# Supplementary Note: Mutations in a Nanobody Facing an Acidic Target Surface

R33 is the most distinctive residue of this site: a basic side chain on a helix, in a surface otherwise crowded with aspartate and glutamate. The target is a CDI immunity protein domain-containing protein from Gammaproteobacteria. Proteins of this family protect bacteria from toxins delivered by contact-dependent growth inhibition.

The binder is a nanobody of 122 residues. Structures and outcomes alike are computed: every change in binding described here is a prediction, and none was measured. Residues are numbered sequentially along each chain, not by an antibody scheme.

Target sequence: MNERLFEDIDCKNDPLWIAKEFFNSINGPLFIRSITYLVNGIGYGDEYFSCDFPDELDEDEEYFDGVKFRYHDDELVMSKNNFREYIVKACEKFKDLNPDRVREIDKILSDL

Starting nanobody: QVQLQESGGGLVQPGGSLTLSCAASGYTRRIRYMGWFRQAPGKENEGVAAIRRNRYGITYADSVKGRFTISRDNAKDTVYLRMNSLKPEDTAIYYCASLRWLNLLSEDAAYWGQGTQVTVSS

Predicted structure:
Amino acid sequence: MNERLFEDIDCKNDPLWIAKEFFNSINGPLFIRSITYLVNGIGYGDEYFSCDFPDELDEDEEYFDGVKFRYHDDELVMSKNNFREYIVKACEKFKDLNPDRVREIDKILSDL
Amino acid sequence: QVQLQESGGGLVQPGGSLTLSCAASGYTRRIRYMGWFRQAPGKENEGVAAIRRNRYGITYADSVKGRFTISRDNAKDTVYLRMNSLKPEDTAIYYCASLRWLNLLSEDAAYWGQGTQVTVSS
């Protein structure tokens, strides 16, 4: 069952839609490992999505302040505070969908 | 969409050297990480080395640290694995892969090459 972490996404009017879709795309059996990488500042990338941190930039790359999400050619830069908030929201929904994984998630969240 | 082609495998004596190349084609701008994996006869696939496309971030398996060097040439969309001080235990089919995370886990690979044989034997 692929219950979504974030529902009712309006890609035309929701300025955060790329981040919500990104978290939906990593929902699944490897979610906990994916979140662990992200909270440790390790970025993600495939042909559709990416999640990038400023610490991962080469010197000649354009600086951004926050966390940058990409879906195809569309980008969103989210503040570090909003990123942390959405990590928590994604994790809380994941716990609702996966009650046997609550302890693992709570450990990750305690280190935020 | 992404195609990976390895080359450079062959037969070499213990202590010798080889350099593998992996040329990427297709929609390569979205590849964040590239890596090398190997599968020896009768063994599971194991990660060898991985590199971030923009040169920050490299990881190696403990068994190859100090002997193997991963590098890339982004102008050619090519990743290299320079293998020095080769041992019989390094005999395997070596695969290039694109990766979603900077790690050596095959479940995080998106695209795979066809493989190139490396044989280390006297």

In the starting model, the binder's CDR3 meets R33 through E107 and D108, while W101 packs against S34, Y37, L38, I42, G43 and Y44 of the target. Binder arginines in CDR1 and CDR2 face target acids, among them D52, E56 and D73. Each trial below changed two binder residues and was compared with the running best, which at first was this starting design.

## Trial 1: N54R + D108N

This pair was strongly disfavored by the calculation, and the running best stayed as it was. In that design, N54 in CDR2 packed on target D58, and D108 in CDR3 formed a salt bridge with target R33. The variant gave no reliable pose, so its new contacts cannot be read. One plausible factor is that asparagine, being neutral, cannot replace the charge pairing of D108 with R33.

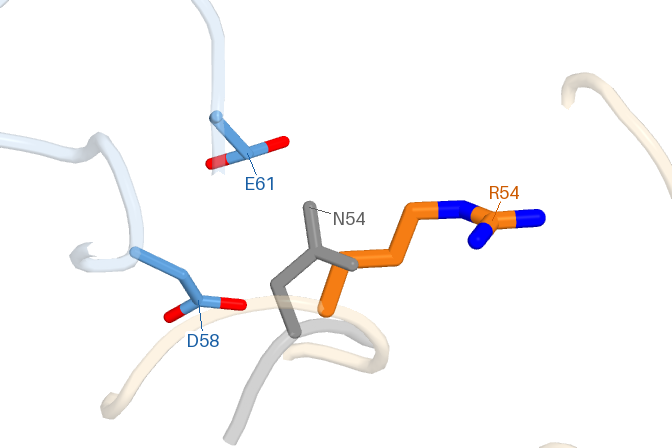
Close-up of N54R, with the variant laid onto the earlier design's pose, near target residues D58 and E61; the old side chain is gray, the new one orange and the target blue. Dashes in these pictures mark polar contacts in a single prediction; the text follows the consensus of the predictions, so the two can differ.

## Trial 2: R100A + W101V

The pair was expected to reduce affinity greatly, and it was not carried forward. Before the change, R100 packed on target Y44 and D46 and shared a backbone-backbone H-bond with G45, while W101 covered a broad patch from S34 to Y44. No trustworthy pose came out for the variant. Alanine and valine are much smaller than the residues they replaced, which probably left less surface to pack against the target, though the two effects cannot be separated.

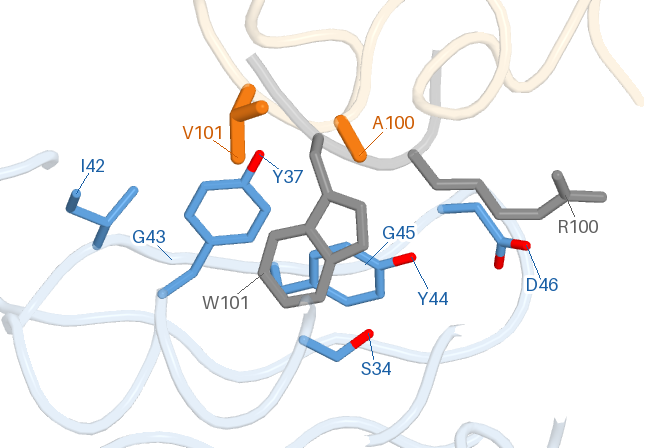
Close-up of R100A and W101V near target residues S34, Y37, I42, G43, Y44, G45 and D46.

## Trial 3: R30G + L99A

The calculation saw almost no difference here, and the running best was kept. R30 in CDR1 had packed on target E47 and R70, formed a salt bridge with D73 and made an H-bond to the backbone of H72, but it also sat close to the like charge of R70. L99 had only grazed G45. Neither replacement held a lasting contact with the target. The binder also settled in a different pose, so the contacts do not explain why the prediction held level.

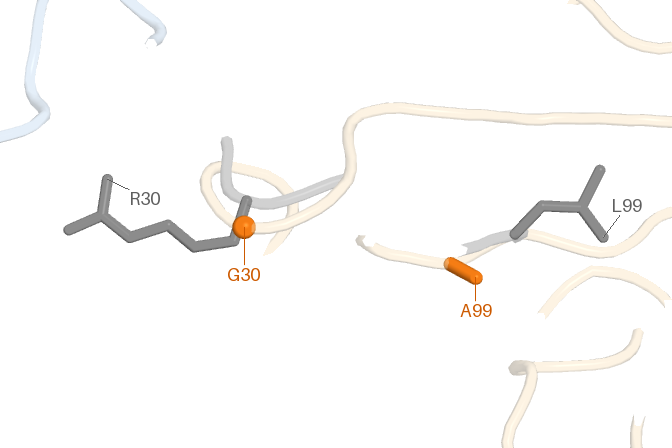
Close-up of R30G and L99A, with the old binder laid onto the new pose and no target residue close enough to be drawn.

## Trial 4: Y56I + Y111F

This pair was favored by the calculation and became the running best. Y56 in CDR2 had made only marginal contact with target L57, and I56 made no steady contact at all. In CDR3, Y111 had an H-bond to target E47; F111 lost that bond and packed on E47 instead. The contacts offer no clear reason for the gain, and the share of each mutation is unknown.

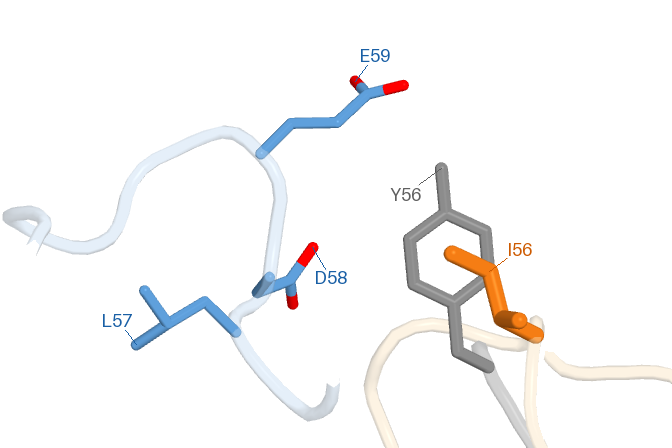
Close-up of Y56I near target residues L57, D58 and E59.

## Trial 5: R100G + D108E

The modelled interaction got far weaker, so the mutations were dropped. R100 had packed on target Y44 and paired with G45 through the backbone; D108 had its salt bridge with R33. The variant yielded no dependable pose. Glycine has no side chain with which to pack on Y44, a likely handicap. Glutamate keeps the negative charge of aspartate but is longer, so charge alone may not be enough at position 108.

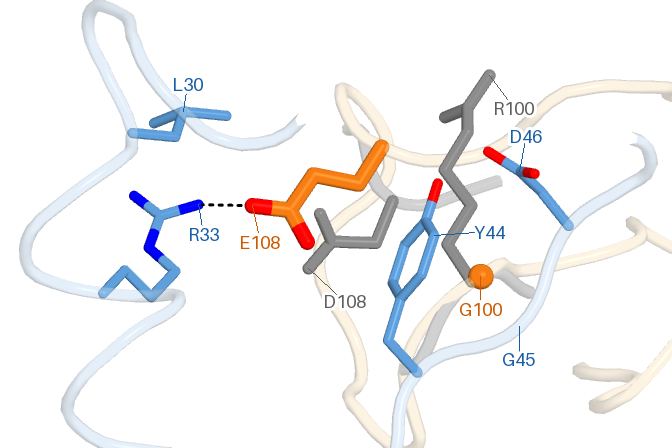
Close-up of R100G and D108E near target residues L30, R33, Y44, G45 and D46.

## Trial 6: R30F + N103S

This pair was expected to enhance affinity, and the variant became the running best. R30 gave up its salt bridge with target D73 and its H-bond to the backbone of H72, but also its closeness to the like-charged R70. F30 packed on D46 and E47 instead. S103 kept the H-bond that N103 had made to Y37, without the packing. Nearby, D108 gained an H-bond to Y37, while E107 lost its salt bridge with R33. Relief from the repulsion at R70 may have helped, but the pair does not isolate it.

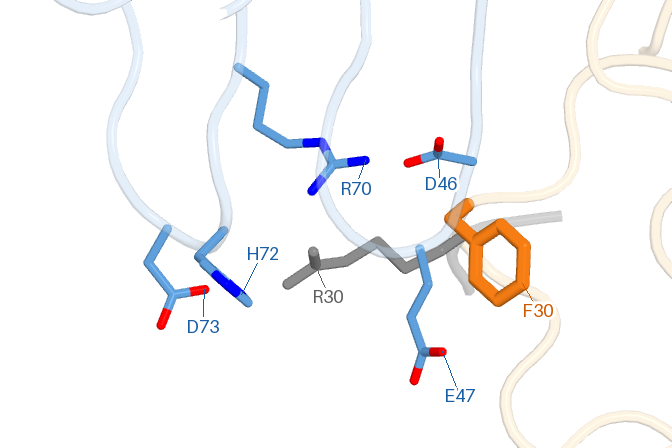
Close-up of R30F near target residues D46, E47, R70, H72 and D73.

## Trial 7: F30L + L102P

Again the calculation favored the pair, which was carried forward. F30 had packed on target D46 and E47; L30 packed on Y48, F49, S50 and R70. In CDR3, L102 had only brushed Y37 and I42, whereas P102 packed on I42. Among the arginines, R32 gained packing on D52 and R55 a salt bridge with D58, while R53 lost its contacts with D58 and R52 its packing on E56. Y33 also came to pack on Y44. The nonpolar contacts of L30 with Y48 and F49 are a plausible source of the gain, although P102 may have contributed.

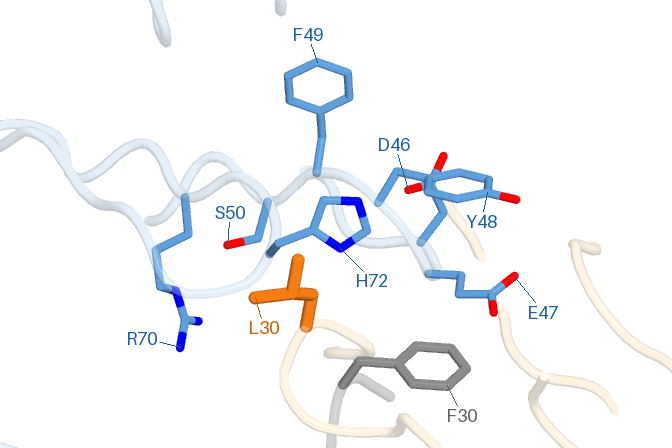
Close-up of F30L near target residues D46, E47, Y48, F49, S50, R70 and H72.

## Trial 8: N54S + W101F

The modelled interaction became weaker, and the running best stood. N54 had made an H-bond to the backbone of target D55 and packed on E56; S54 had only a backbone H-bond to D58. F101 still packed on the same residues as W101: S34, Y37, L38, G43 and Y44. Elsewhere, a salt bridge to D58 passed from R55 to R53. Phenylalanine is smaller than tryptophan and may fill this patch less well, but the lost N54 contacts could equally be responsible.

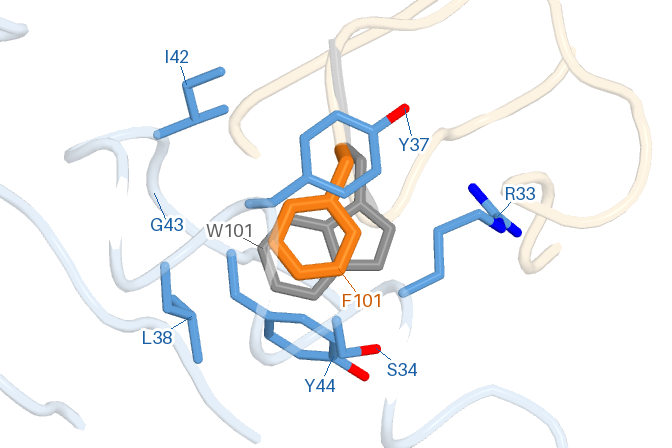
Close-up of W101F near target residues R33, S34, Y37, L38, I42, G43 and Y44.

## Trial 9: Y33L + R100F

This combination was strongly disfavored and went no further. Y33 in CDR1 had packed on target G43 and Y44, with H-bonds to the backbone of G43 and to E56. R100 had its packing on Y44 and its backbone pairing with G45. The variant could not be placed with confidence. Leucine's side chain cannot form H-bonds, so the polar contacts of Y33 were probably lost; the part played by F100 is unclear.

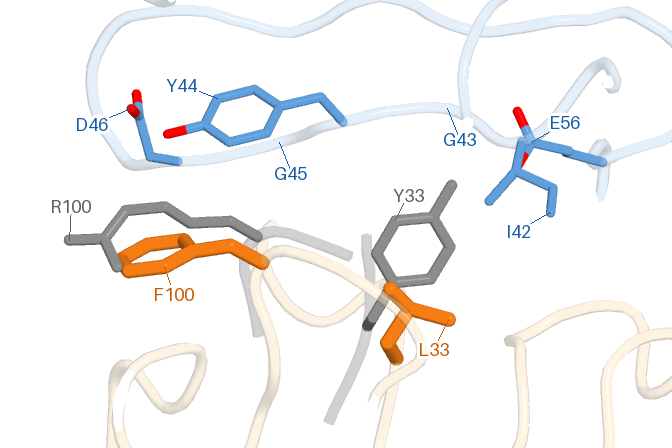
Close-up of Y33L and R100F near target residues I42, G43, Y44, G45, D46 and E56.

## Trial 10: N54S + D108Q

The pair was expected to reduce affinity sharply and was set aside. It put at risk the N54 contacts with target D55 and E56 and the D108 salt bridge with R33, and the model offered no reliable pose to show what replaced them. Glutamine is neutral, so it cannot form a salt bridge with R33. That may account for much of the loss, since N54S also occurred in trial 8, where the predicted drop was smaller.

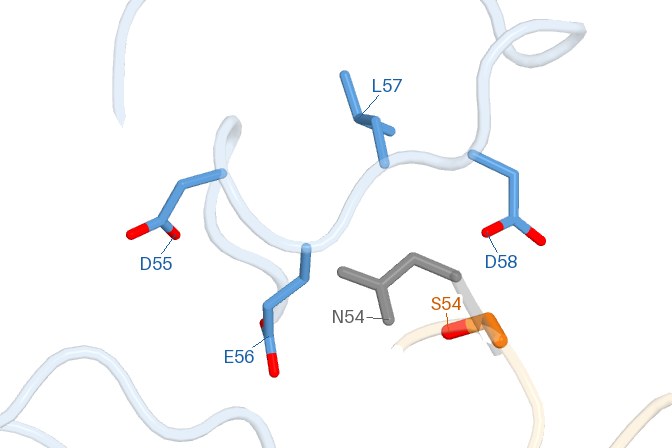
Close-up of N54S near target residues D55, E56, L57 and D58.

## Trial 11: R100S + L105D

The calculation disfavored this pair, and the running best was unchanged. S100 kept the packing on target Y44 and the backbone pairing with G45, and its side chain added an H-bond to the backbone of G45. D105 exchanged the packing of L105 on R33 for a salt bridge. At a distance, L30 lost its packing on Y48, F49 and R70. That loss of nonpolar contact may have outweighed the new polar ones.

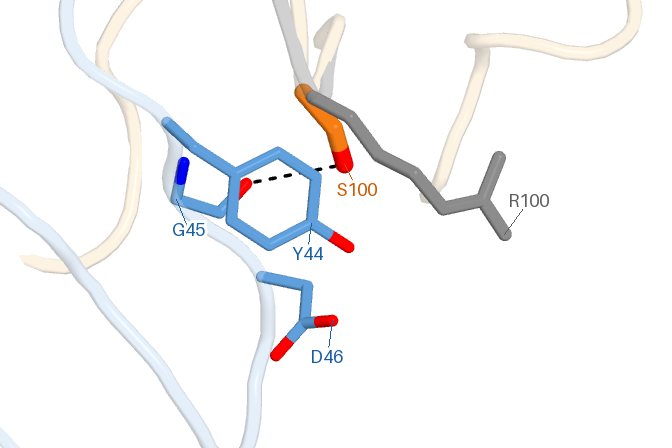
Close-up of R100S near target residues Y44, G45 and D46.

## Trial 12: N54S + R100S

Here too the predicted binding was weaker, and neither mutation was kept. S54 still packed on target E56 but lost the H-bond to the backbone of D55. S100 behaved as in trial 11, with an added H-bond to the backbone of G45. L30 moved off Y48, F49 and R70 to pack on E47, while R32 gained packing on G43 and Y44. The displaced L30 is again a possible cause.

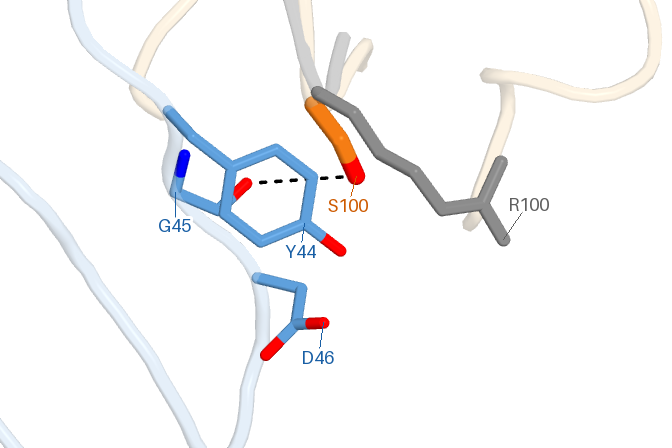
Close-up of R100S, made together with N54S, near target residues Y44, G45 and D46.

## Trial 13: R32Y + L99V

A large predicted loss followed from this pair, which was rejected. R32 had formed salt bridges with target D52 and E61, despite lying close to R70. Y32 made H-bonds to S50 and D52 and packed on G45, S50 and D52. V99 had no steady contact, where L99 had made only a slight one. R52, N54 and R100 gained contacts, but L30 again lost Y48, F49 and R70. Tyrosine lacks the positive charge that suits these acids, which probably mattered.

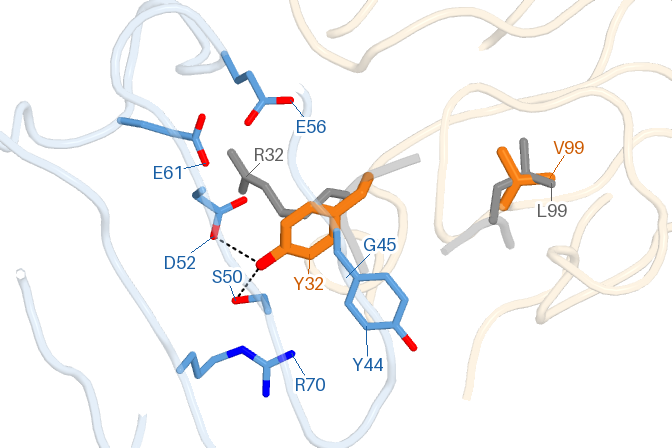
Close-up of R32Y and L99V near target residues Y44, G45, S50, D52, E56, E61 and R70.

## Trial 14: Y33R + F111L

The predicted affinity was essentially unchanged, so the running best was retained. R33 of the binder kept the H-bond to the backbone of target G43 and replaced the H-bond to E56 with a salt bridge, but lost the packing on G43 and Y44. L111 packed on E47 just as F111 had. Some contacts of R32, R53 and N54 were lost, while I31 and R53 gained others. An even exchange of packing for charge pairing would fit this result.

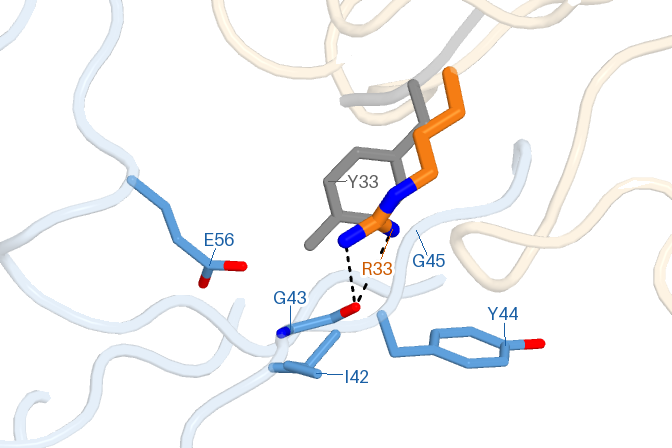
Close-up of Y33R near target residues I42, G43, Y44, G45 and E56.

## Trial 15: R53H + R100I

The calculation came down heavily against this pair, and it was not adopted. R53 had formed salt bridges with target D60 and E61; H53 kept only an H-bond to E61 and packing on it. I100 packed on Y44 and D46 but lost the backbone pairing with G45. L30 shifted from Y48, F49 and R70 to E47. The weaker charge pairing at position 53 is one likely factor among several.

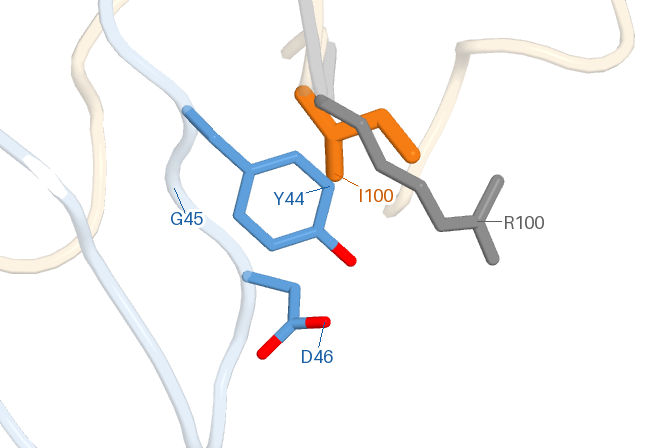
Close-up of R100I near target residues Y44, G45 and D46.

## Trial 16: N54S + R100G

This pair was expected to weaken binding severely, and the running best remained in place. S54 packed on target D58, having lost the contacts of N54 with D55 and E56. G100 kept the backbone pairing with G45 but not the packing on Y44. R32 gained contacts with Y44, and L30 once more left Y48, F49 and R70 for E47. Trial 12 differed only in having serine at position 100 and lost less, so a side chain there appears to matter.

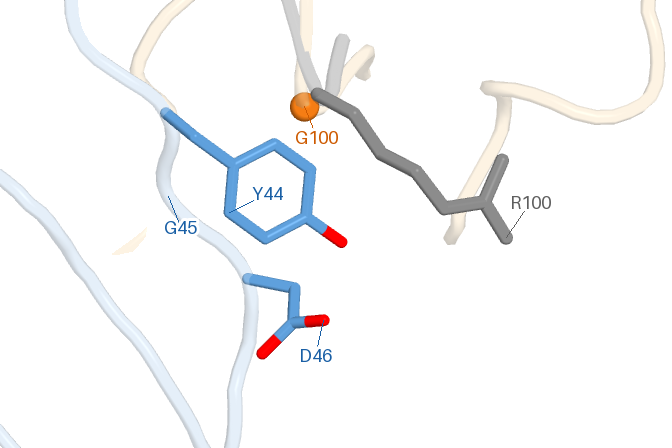
Close-up of R100G near target residues Y44, G45 and D46.

## The final design

The overall best is the design reached in trial 7. It differs from the start by R30L, Y56I, L102P, N103S and Y111F, and its predicted binding is far stronger than that of the starting nanobody.

Final nanobody: QVQLQESGGGLVQPGGSLTLSCAASGYTRLIRYMGWFRQAPGKENEGVAAIRRNRIGITYADSVKGRFTISRDNAKDTVYLRMNSLKPEDTAIYYCASLRWPSLLSEDAAFWGQGTQVTVSS

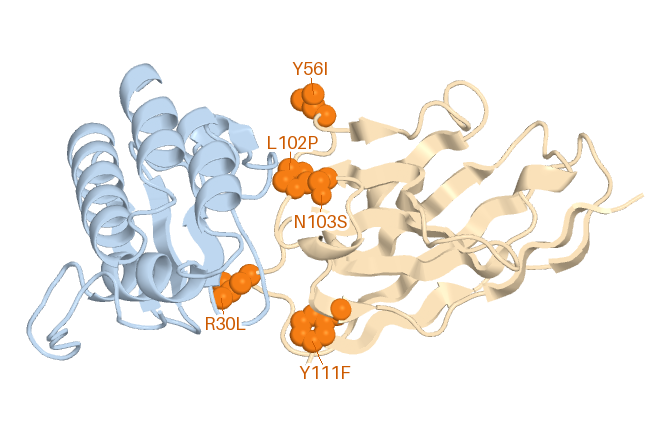
The whole final complex, with the target in pale blue, the binder in pale orange and the side chains that differ from the start shown as orange spheres.

## What this target wants from a binder

The predictions favor a binder that matches charge at the acidic surface and packs nonpolar side chains elsewhere. Arginines at positions 32, 52, 53 and 55 meet target D52, E56, D58, E59, D60 and E61. The replacements tried at 32 and 53 both came in strongly disfavored pairs. Position 33 suits a side chain that can reach E56 by H-bond or salt bridge: tyrosine and arginine looked about equal, while leucine fell in a losing pair.

Aspartate at 108 is the preferred partner for target R33, as asparagine, glutamine and even glutamate all appeared in pairs with large predicted losses. W101 is best left as a large aromatic over S34, Y37, L38, G43 and Y44. R100 should also stay: every substitute came in a losing pair, with glycine worse than serine when the partner was the same.

At position 30, a nonpolar side chain is favored over arginine, and leucine reaches Y48 and F49. Phenylalanine or leucine at 111 can pack on E47. P102, S103 and I56 came in with favored pairs, so their separate worth is unknown. N54 is also best kept, though its replacements were never tested alone.

The main things to avoid are losing positive charge opposite the acids, removing the negative charge opposite R33, and shrinking the CDR3 side chains that cover Y44 and its neighbors.